Interviewer: The target is an LprI-like lysozyme inhibitor domain from Enterobacterales: MDMNRLLSLSIYIITLQASFSAYAINDCSKETSDPAVFTCAENNKDVAEKNLNHEYLAAKKRIEDLFSHEADVKKEYLTNFIESQRGWLKYRDGQCKLYAHVADKNSNPYIVFTNHCIAQLDEDRSKQLKEIPYD

The starting nanobody is: QVQLVESGGGLVQPGGSLRLSCAASGFTFSSYLMSWVRQAPGEGFEWVSSILRSGDIFDGDSAKGRFTTSRDDAKNTLYLQMSNLQPEDTGVYYCATSESDVLPDDYDSWGQGTQVTVSS

Computed backbone of the complex, before any changes:
Amino acid sequence: MDMNRLLSLSIYIITLQASFSAYAINDCSKETSDPAVFTCAENNKDVAEKNLNHEYLAAKKRIEDLFSHEADVKKEYLTNFIESQRGWLKYRDGQCKLYAHVADKNSNPYIVFTNHCIAQLDEDRSKQLKEIPYD
Amino acid sequence: QVQLVESGGGLVQPGGSLRLSCAASGFTFSSYLMSWVRQAPGEGFEWVSSILRSGDIFDGDSAKGRFTTSRDDAKNTLYLQMSNLQPEDTGVYYCATSESDVLPDDYDSWGQGTQVTVSS
Repeated sequence: MDMNRLLSLSIYIITLQASFSAYAINDCSKETSDPAVFTCAENNKDVAEKNLNHEYLAAKKRIEDLFSHEADVKKEYLTNFIESQRGWLKYRDGQCKLYAHVADKNSNPYIVFTNHCIAQLDEDRSKQLKEIPYD
Repeated sequence: QVQLVESGGGLVQPGGSLRLSCAASGFTFSSYLMSWVRQAPGEGFEWVSSILRSGDIFDGDSAKGRFTTSRDDAKNTLYLQMSNLQPEDTGVYYCATSESDVLPDDYDSWGQGTQVTVSS
């Protein structure tokens, strides 16, 4: 792939960041150095967490609209929704500690594994959030 | 030791404005998500707003259109500019912080709060 095709692909990706954010993860296994892998995994986590927050608020908005005429039902659904997300966050952080355990806790590989795990779980949760509320 | 100290609360008439501040110390302020949370008398906590490490702002229903959250990393200070205040905005306003940029989250530290009273 020549340099001009890479530049065109990069421009396309930049102009569609909102759409590309729905994918969240670049393949870091193609990086050829430890610093590049570290940066790739960090960027994947940052993109995935930004998209996760967007999908959380979008789901909250859909809940509010769906139950706009049923104040008590809306309050109960929103309470459960918020508690579900808080519980999921605790699960994510614990799970990613297990995933990263294969590396020394104070090492760069530990951080890379943690960020990879977070990005993956954030992507999965974002997909779930897109389907909320259930009616 | 993490410290969060809110100030700027007080008594205000309906339609009035207040600017709350939260002075932070004991941690690298610019690395943390900061939030405003309030508690009306006899009620539970209500999330008001959050500002991420990136500077992105997320507002709760109570803040939408009336409150503006900002941060000054050079002064280690979080701000809440409140306008068009109504009696239902009465309560204790807390700042809180977390190591995570995920909403909603578990806050690691809370301030002691500042009282806002909106009354004729």

How does it sit?

Designer: Against the target's helices. Numbering each chain sequentially, the binder's CDR2 pairs Asp56 with target Lys50, rests Phe58 on target Asn53 and Leu57, and puts Arg53 near the like charge of target Lys45. In CDR3, Asp101 and Leu103 make backbone hydrogen bonds to target Asn53, while Val102 and Pro104 cover target Leu52, Tyr56, Arg86 and Leu89. All structures and binding outcomes here are computed, with no experiment behind them.

Interviewer: Does F58L/D101N make it a weaker binder?

Designer: No, predicted binding is about unchanged. Binder Leu58 still meets target Asn53 and Leu57, and Asn101 keeps its backbone bond while adding a hydrogen bond to target Glu49. The starting design remains the running best.

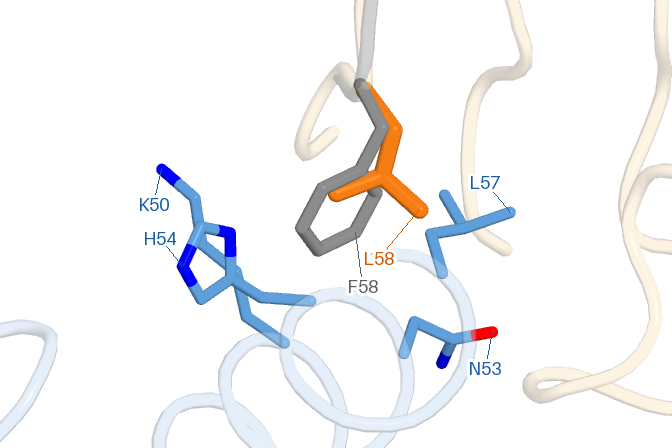
F58L beside target Lys50, Asn53, His54 and Leu57, with the old binder overlaid on the new pose (old side chain gray, new orange, target blue). These views use one predicted model apiece and draw its polar contacts as dashes; some don't hold up in repeat predictions, and the text doesn't count them.

Interviewer: Does F58L/S100M/L103R damage binding?

Designer: It does; predicted binding suffers, and the candidate has no reliable placement. Binder Leu103 lay against target Asn53 and Tyr56, where a charged arginine may fit poorly, though the other changes could contribute.

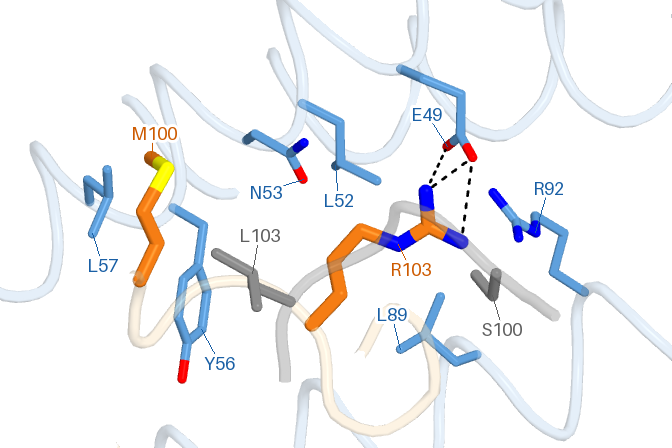
L103R and S100M near target Asn53, Tyr56 and Leu89.

Interviewer: Does V102H/P104F favour or disfavour binding?

Designer: It strongly favours predicted binding. Binder His102 trades valine's contact with target Leu52 for a hydrogen bond to Glu49, staying against Leu89. Where proline touched target Tyr56 and Arg86, Phe104 spreads over Leu52, Tyr56, Gln85 and Leu89, its backbone bonding to Arg86. The rings probably cover this partly hydrophobic patch better. Both carry into the new running best.

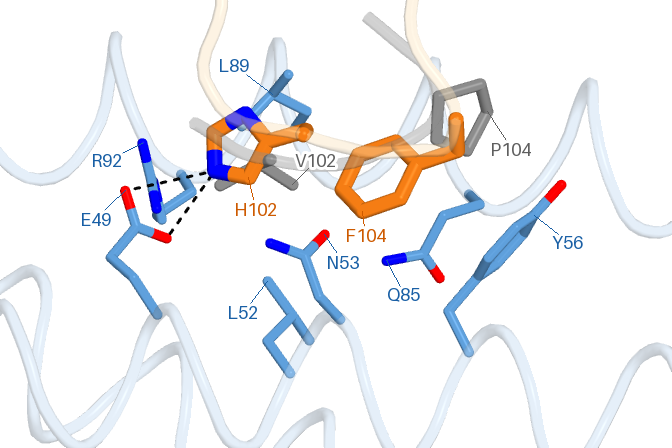
P104F and V102H among target Glu49, Leu52, Tyr56, Gln85 and Leu89.

Interviewer: Does L103I/F104T/D105M reduce binding?

Designer: Yes, sharply, in the prediction. Binder Ile103 adds target Leu57, but the smaller Thr104 gives up target Leu52 and Tyr56, and Met105 only grazes target Arg86. Binder His102 also loses target Glu49, and Asp106 its salt bridge to target Arg86.

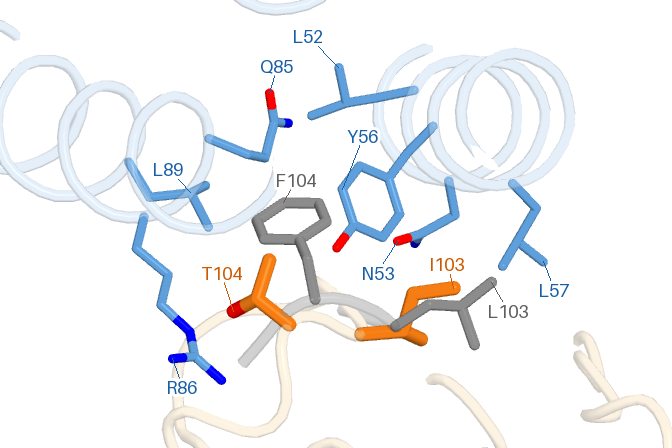
F104T and L103I with target Leu52, Tyr56, Leu57 and Arg86.

Interviewer: Any binding penalty from D56S/F104T?

Designer: Yes, a large predicted one. Binder Ser56 cannot keep aspartate's salt bridge to target Lys50, and Thr104 holds only target Arg86, leaving phenylalanine's patch. Binder Asp105 gains a salt bridge to target Lys60, apparently too little compensation.

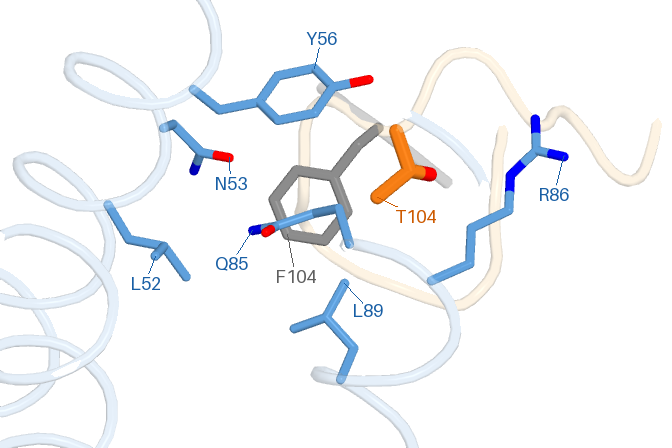
F104T near target Leu52, Tyr56, Arg86 and Leu89.

Interviewer: Does D56S/L103I/F104T make a better or a worse binder?

Designer: A better one, as modelled, and the new running best. The pose shifts. Binder Ser56 touches target Lys50 without a salt bridge, Ile103 trades target Tyr56 for Leu57, and Thr104 hardly contacts anything. Binder His102 leaves target Glu49 for phenylalanine's former patch, and Arg53 gains a salt bridge to target Glu42. Only L103I separates this from the previous candidate, so the branched isoleucine may favour this seating, although it doesn't rescue L103I/F104T/D105M.

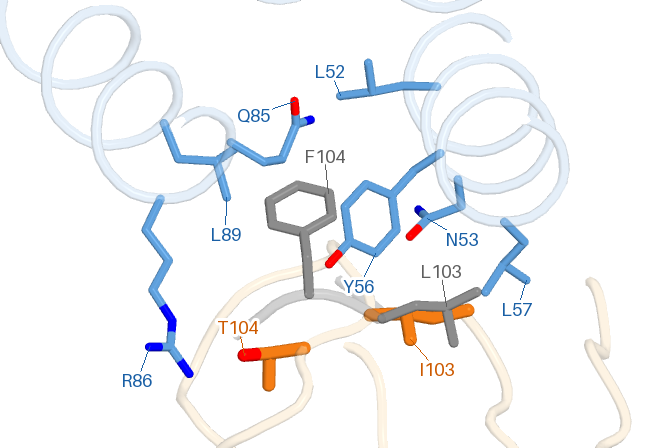
F104T and L103I against target Asn53, Tyr56, Leu57 and Arg86.

Interviewer: Is the binder weaker with S54R/H102V/D105M?

Designer: Yes, it is predicted to be weaker. Binder Arg54 forms salt bridges to target Glu42 and Asp46, but Arg53 loses its bridge to Glu42. Val102 lacks histidine's contacts with target Tyr56 and Gln85, and Met105 replaces the salt bridge to target Lys60 with packing on Tyr56, Lys60 and Ile82.

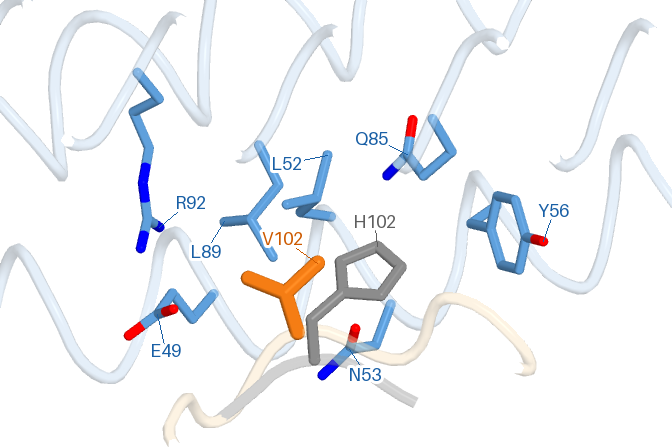
H102V among target Glu49, Leu52, Tyr56, Gln85 and Leu89.

Interviewer: Is S54R/D105M alone damaging?

Designer: It is; modelled binding suffers badly. Binder Arg54 again pairs with the target's acids while Arg53 loses target Glu42, so charge pairing is largely relocated. Met105 forfeits target Lys60 and just brushes Arg86. The contacts don't clearly explain why keeping binder His102 fares worse here.

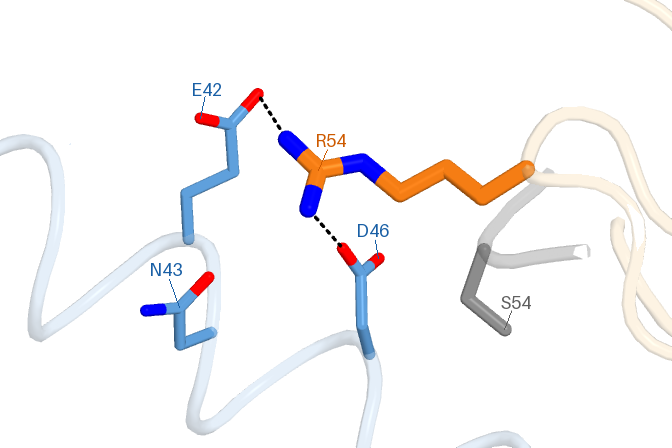
S54R facing target Glu42, Asn43 and Asp46.

Interviewer: Which way does R53Y/S54E/D101H push binding?

Designer: Far down, by prediction. Binder Tyr53 hydrogen-bonds to target Asp46 but cannot replace arginine's salt bridges to target Glu42 and Asp46. Glu54 loses serine's contact with that Asp46, plausibly through repulsion, and His101 loses the backbone bond to target Asn53.

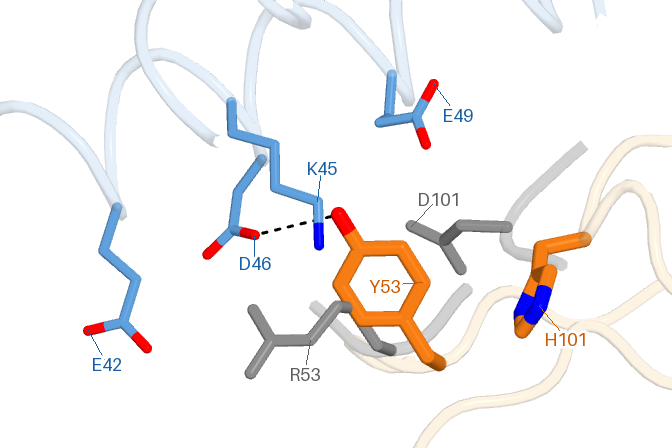
R53Y and D101H near target Glu42, Lys45, Asp46 and Glu49.

Interviewer: Does binding drop with L52Q/H102V?

Designer: No, predicted binding holds, and the running best stays. Binder Gln52 touches target Lys50 as leucine did. Val102 keeps target Leu52 and Leu89 but drops Tyr56 and Gln85. Binder Ile103 and Asp105 pick up that tyrosine, which may compensate.

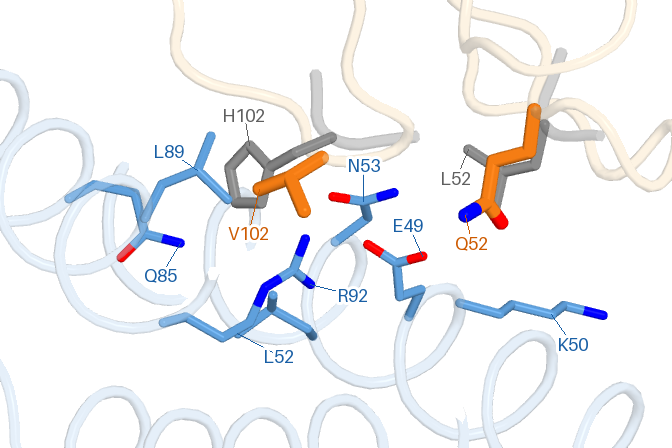
H102V and L52Q with target Lys50, Leu52, Gln85 and Leu89.

Interviewer: Is there a penalty for H102V/D105M?

Designer: Yes, a predicted penalty. Binder Val102 again loses the hydrogen bond to target Gln85, and Met105 lies along target Tyr56, Lys60 and Ile82 without aspartate's charge pairing. Binder Arg53 also loses its bridge to target Glu42. Since valine is tolerated alongside L52Q, methionine is the likelier cause.

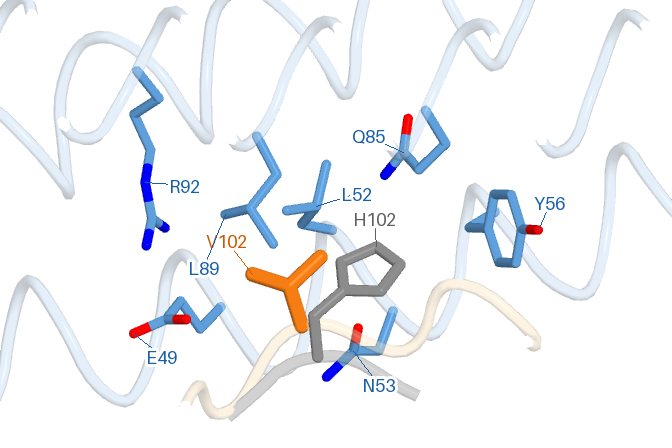
H102V beside target Glu49, Leu52, Tyr56 and Leu89.

Interviewer: Better or worse with I103F/D105K/D106R?

Designer: Much worse in the model, with no dependable docking. Binder Asp105 paired with target Lys60, and Asp106 sat near target Arg86, so making both positive probably invites repulsion. Phenylalanine may also crowd isoleucine's place by target Asn53 and Leu57.

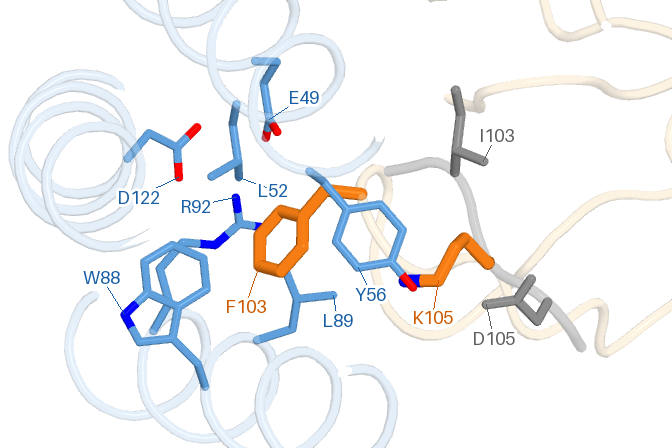
I103F and D105K overlaid on the earlier pose, near target Leu52, Tyr56, Trp88 and Arg92.

Interviewer: Does L33A/D105M weaken the binder?

Designer: Yes, predicted binding is far weaker. Binder position 33, in CDR1, makes no lasting target contact either way, so any effect there is presumably indirect. Met105 touches target Lys60 and Ile82 without the salt bridge, and binder Arg53 again loses target Glu42.

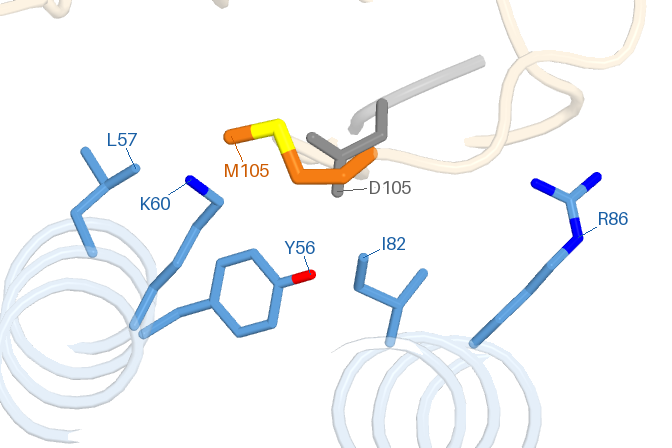
D105M near target Tyr56, Lys60, Ile82 and Arg86.

Interviewer: Does R53Y/S54I/D106Y harm binding?

Designer: It does, severely, in the prediction, and no trustworthy pose emerges. The changes remove the binder's arginine and serine from beside target Glu42 and Asp46, and its aspartate from near target Arg86. Uncharged, more hydrophobic replacements probably suit those charged surroundings poorly.

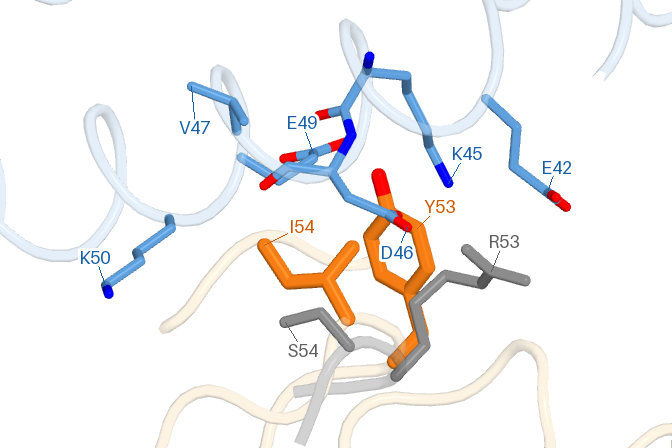
R53Y and S54I overlaid on the earlier pose, near target Glu42, Asp46 and Lys50.

Interviewer: Is S56D/I103M favourable or unfavourable?

Designer: Strongly unfavourable, as computed. Binder Asp56 restores the salt bridge to target Lys50. Met103 keeps the backbone bond to target Asn53 but moves from Leu57 to Tyr56, and binder Arg53 sits less closely on target Asp46. Isoleucine's shape may matter in this seating, though these modest differences don't explain so large a drop.

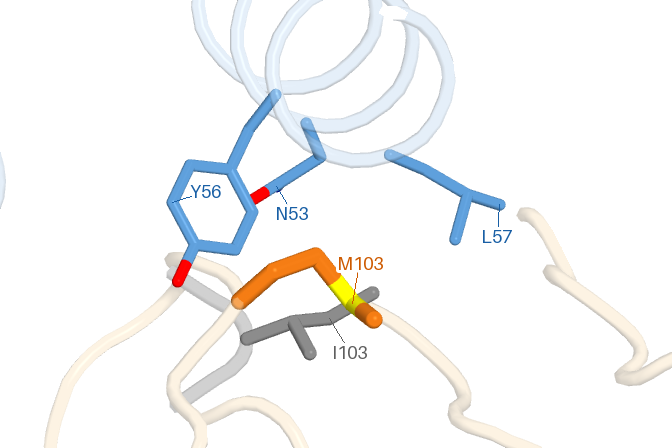
I103M beside target Asn53, Tyr56 and Leu57.

Interviewer: Does R53S/S56Y/D106W lower binding?

Designer: Yes, predicted binding falls steeply, and the placement becomes uncertain. A short serine cannot replace binder Arg53's salt bridges, while bulky rings arrive at positions that lay by target Lys50 and Arg86. Their separate effects are unknown.

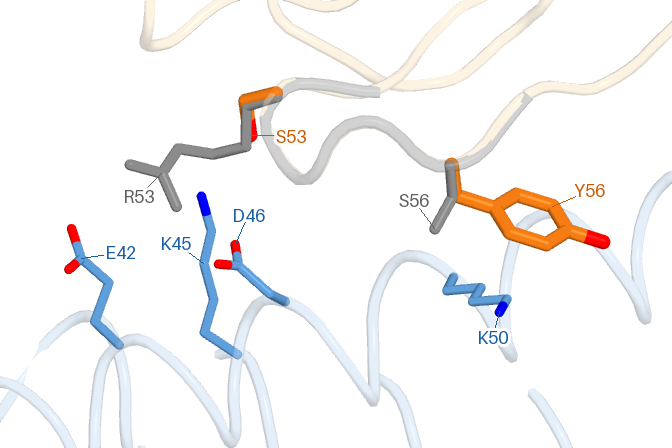
R53S and S56Y overlaid on the earlier pose, near target Glu42, Asp46 and Lys50.

Interviewer: Any cost to R53K/D106N?

Designer: Yes, a heavy predicted cost. Binder Lys53 keeps the positive charge but loses the salt bridges to target Glu42 and Asp46, while remaining near target Lys45. Arginine's longer reach and forked tip may be what spans those acids. Binder Asn106 gains contact with target Arg86 but gives up its charge, which could also matter.

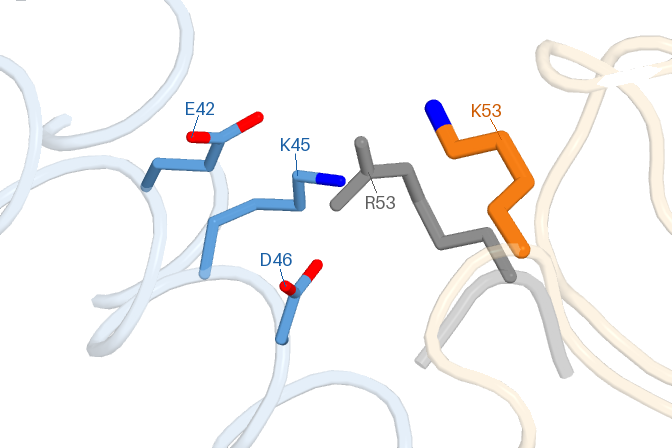
R53K near target Glu42, Lys45 and Asp46.

Interviewer: Does S54R/H102Y leave a better or a worse binder?

Designer: A far worse one, by prediction. Binder Tyr102 reaches hydrogen bonds with target Arg92 and Asp122 but abandons histidine's Tyr56 and Gln85, and the pose shifts. Binder Arg54 pairs with target Glu42 and Asp46 as Arg53 loses Glu42. New bonds apparently don't repay the lost arrangement.

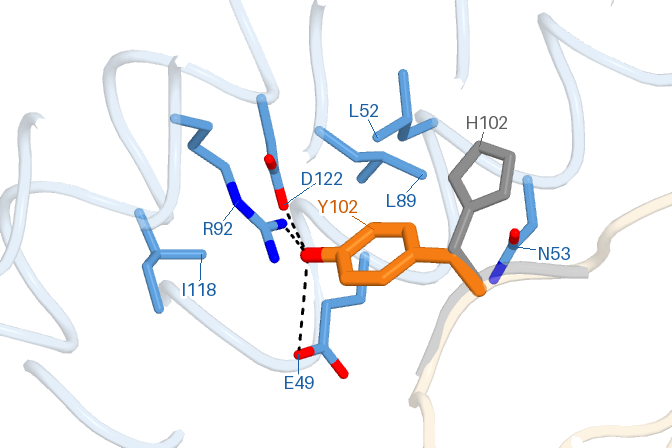
H102Y among target Glu49, Leu52, Leu89, Arg92 and Asp122.

Interviewer: Which design is best overall?

Designer: The one carrying D56S/V102H/L103I/P104T, with a confident modelled interface and far better predicted binding than the start: QVQLVESGGGLVQPGGSLRLSCAASGFTFSSYLMSWVRQAPGEGFEWVSSILRSGSIFDGDSAKGRFTTSRDDAKNTLYLQMSNLQPEDTGVYYCATSESDHITDDYDSWGQGTQVTVSS

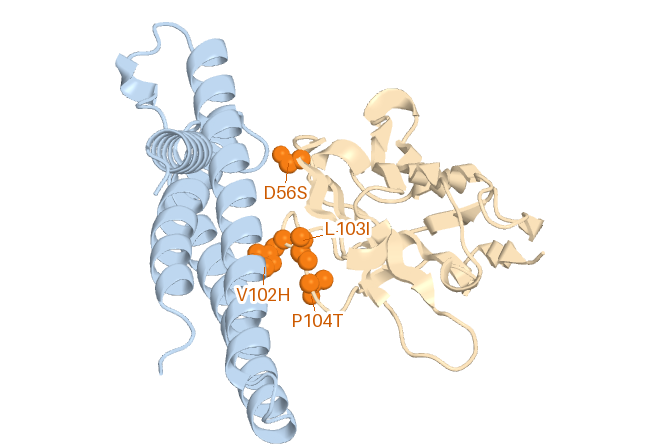
The final complex, with the target pale blue, the binder pale orange and side chains differing from the start as orange spheres.

Interviewer: What does this target want from a binder?

Designer: The predictions favour opposite charges at the edges and snug packing between them. Binder Arg53 pairs with target Glu42 and Asp46, beside a small Ser54, and binder Asp105 pairs with target Lys60.

In between, binder His102 covers target Leu52, Tyr56 and Leu89 and hydrogen-bonds to Gln85, though valine is comparable alongside L52Q. The backbones of binder residues 101 and 103 hold target Asn53. Branched Ile103, aromatic Phe58 and framework Trp47 meet target Leu57, while binder Leu52 and Ser56 rest on target Lys50. Threonine at binder 104 is favoured only together with Ser56 and Ile103.

The predictions disfavour candidates that replace binder Arg53, even with lysine, enlarge Ser54, or replace Asp105 or Asp106, as well as those with tyrosine at 102 or arginine, phenylalanine or methionine at 103. Those changes all come in combinations, so the individual warnings are inferences.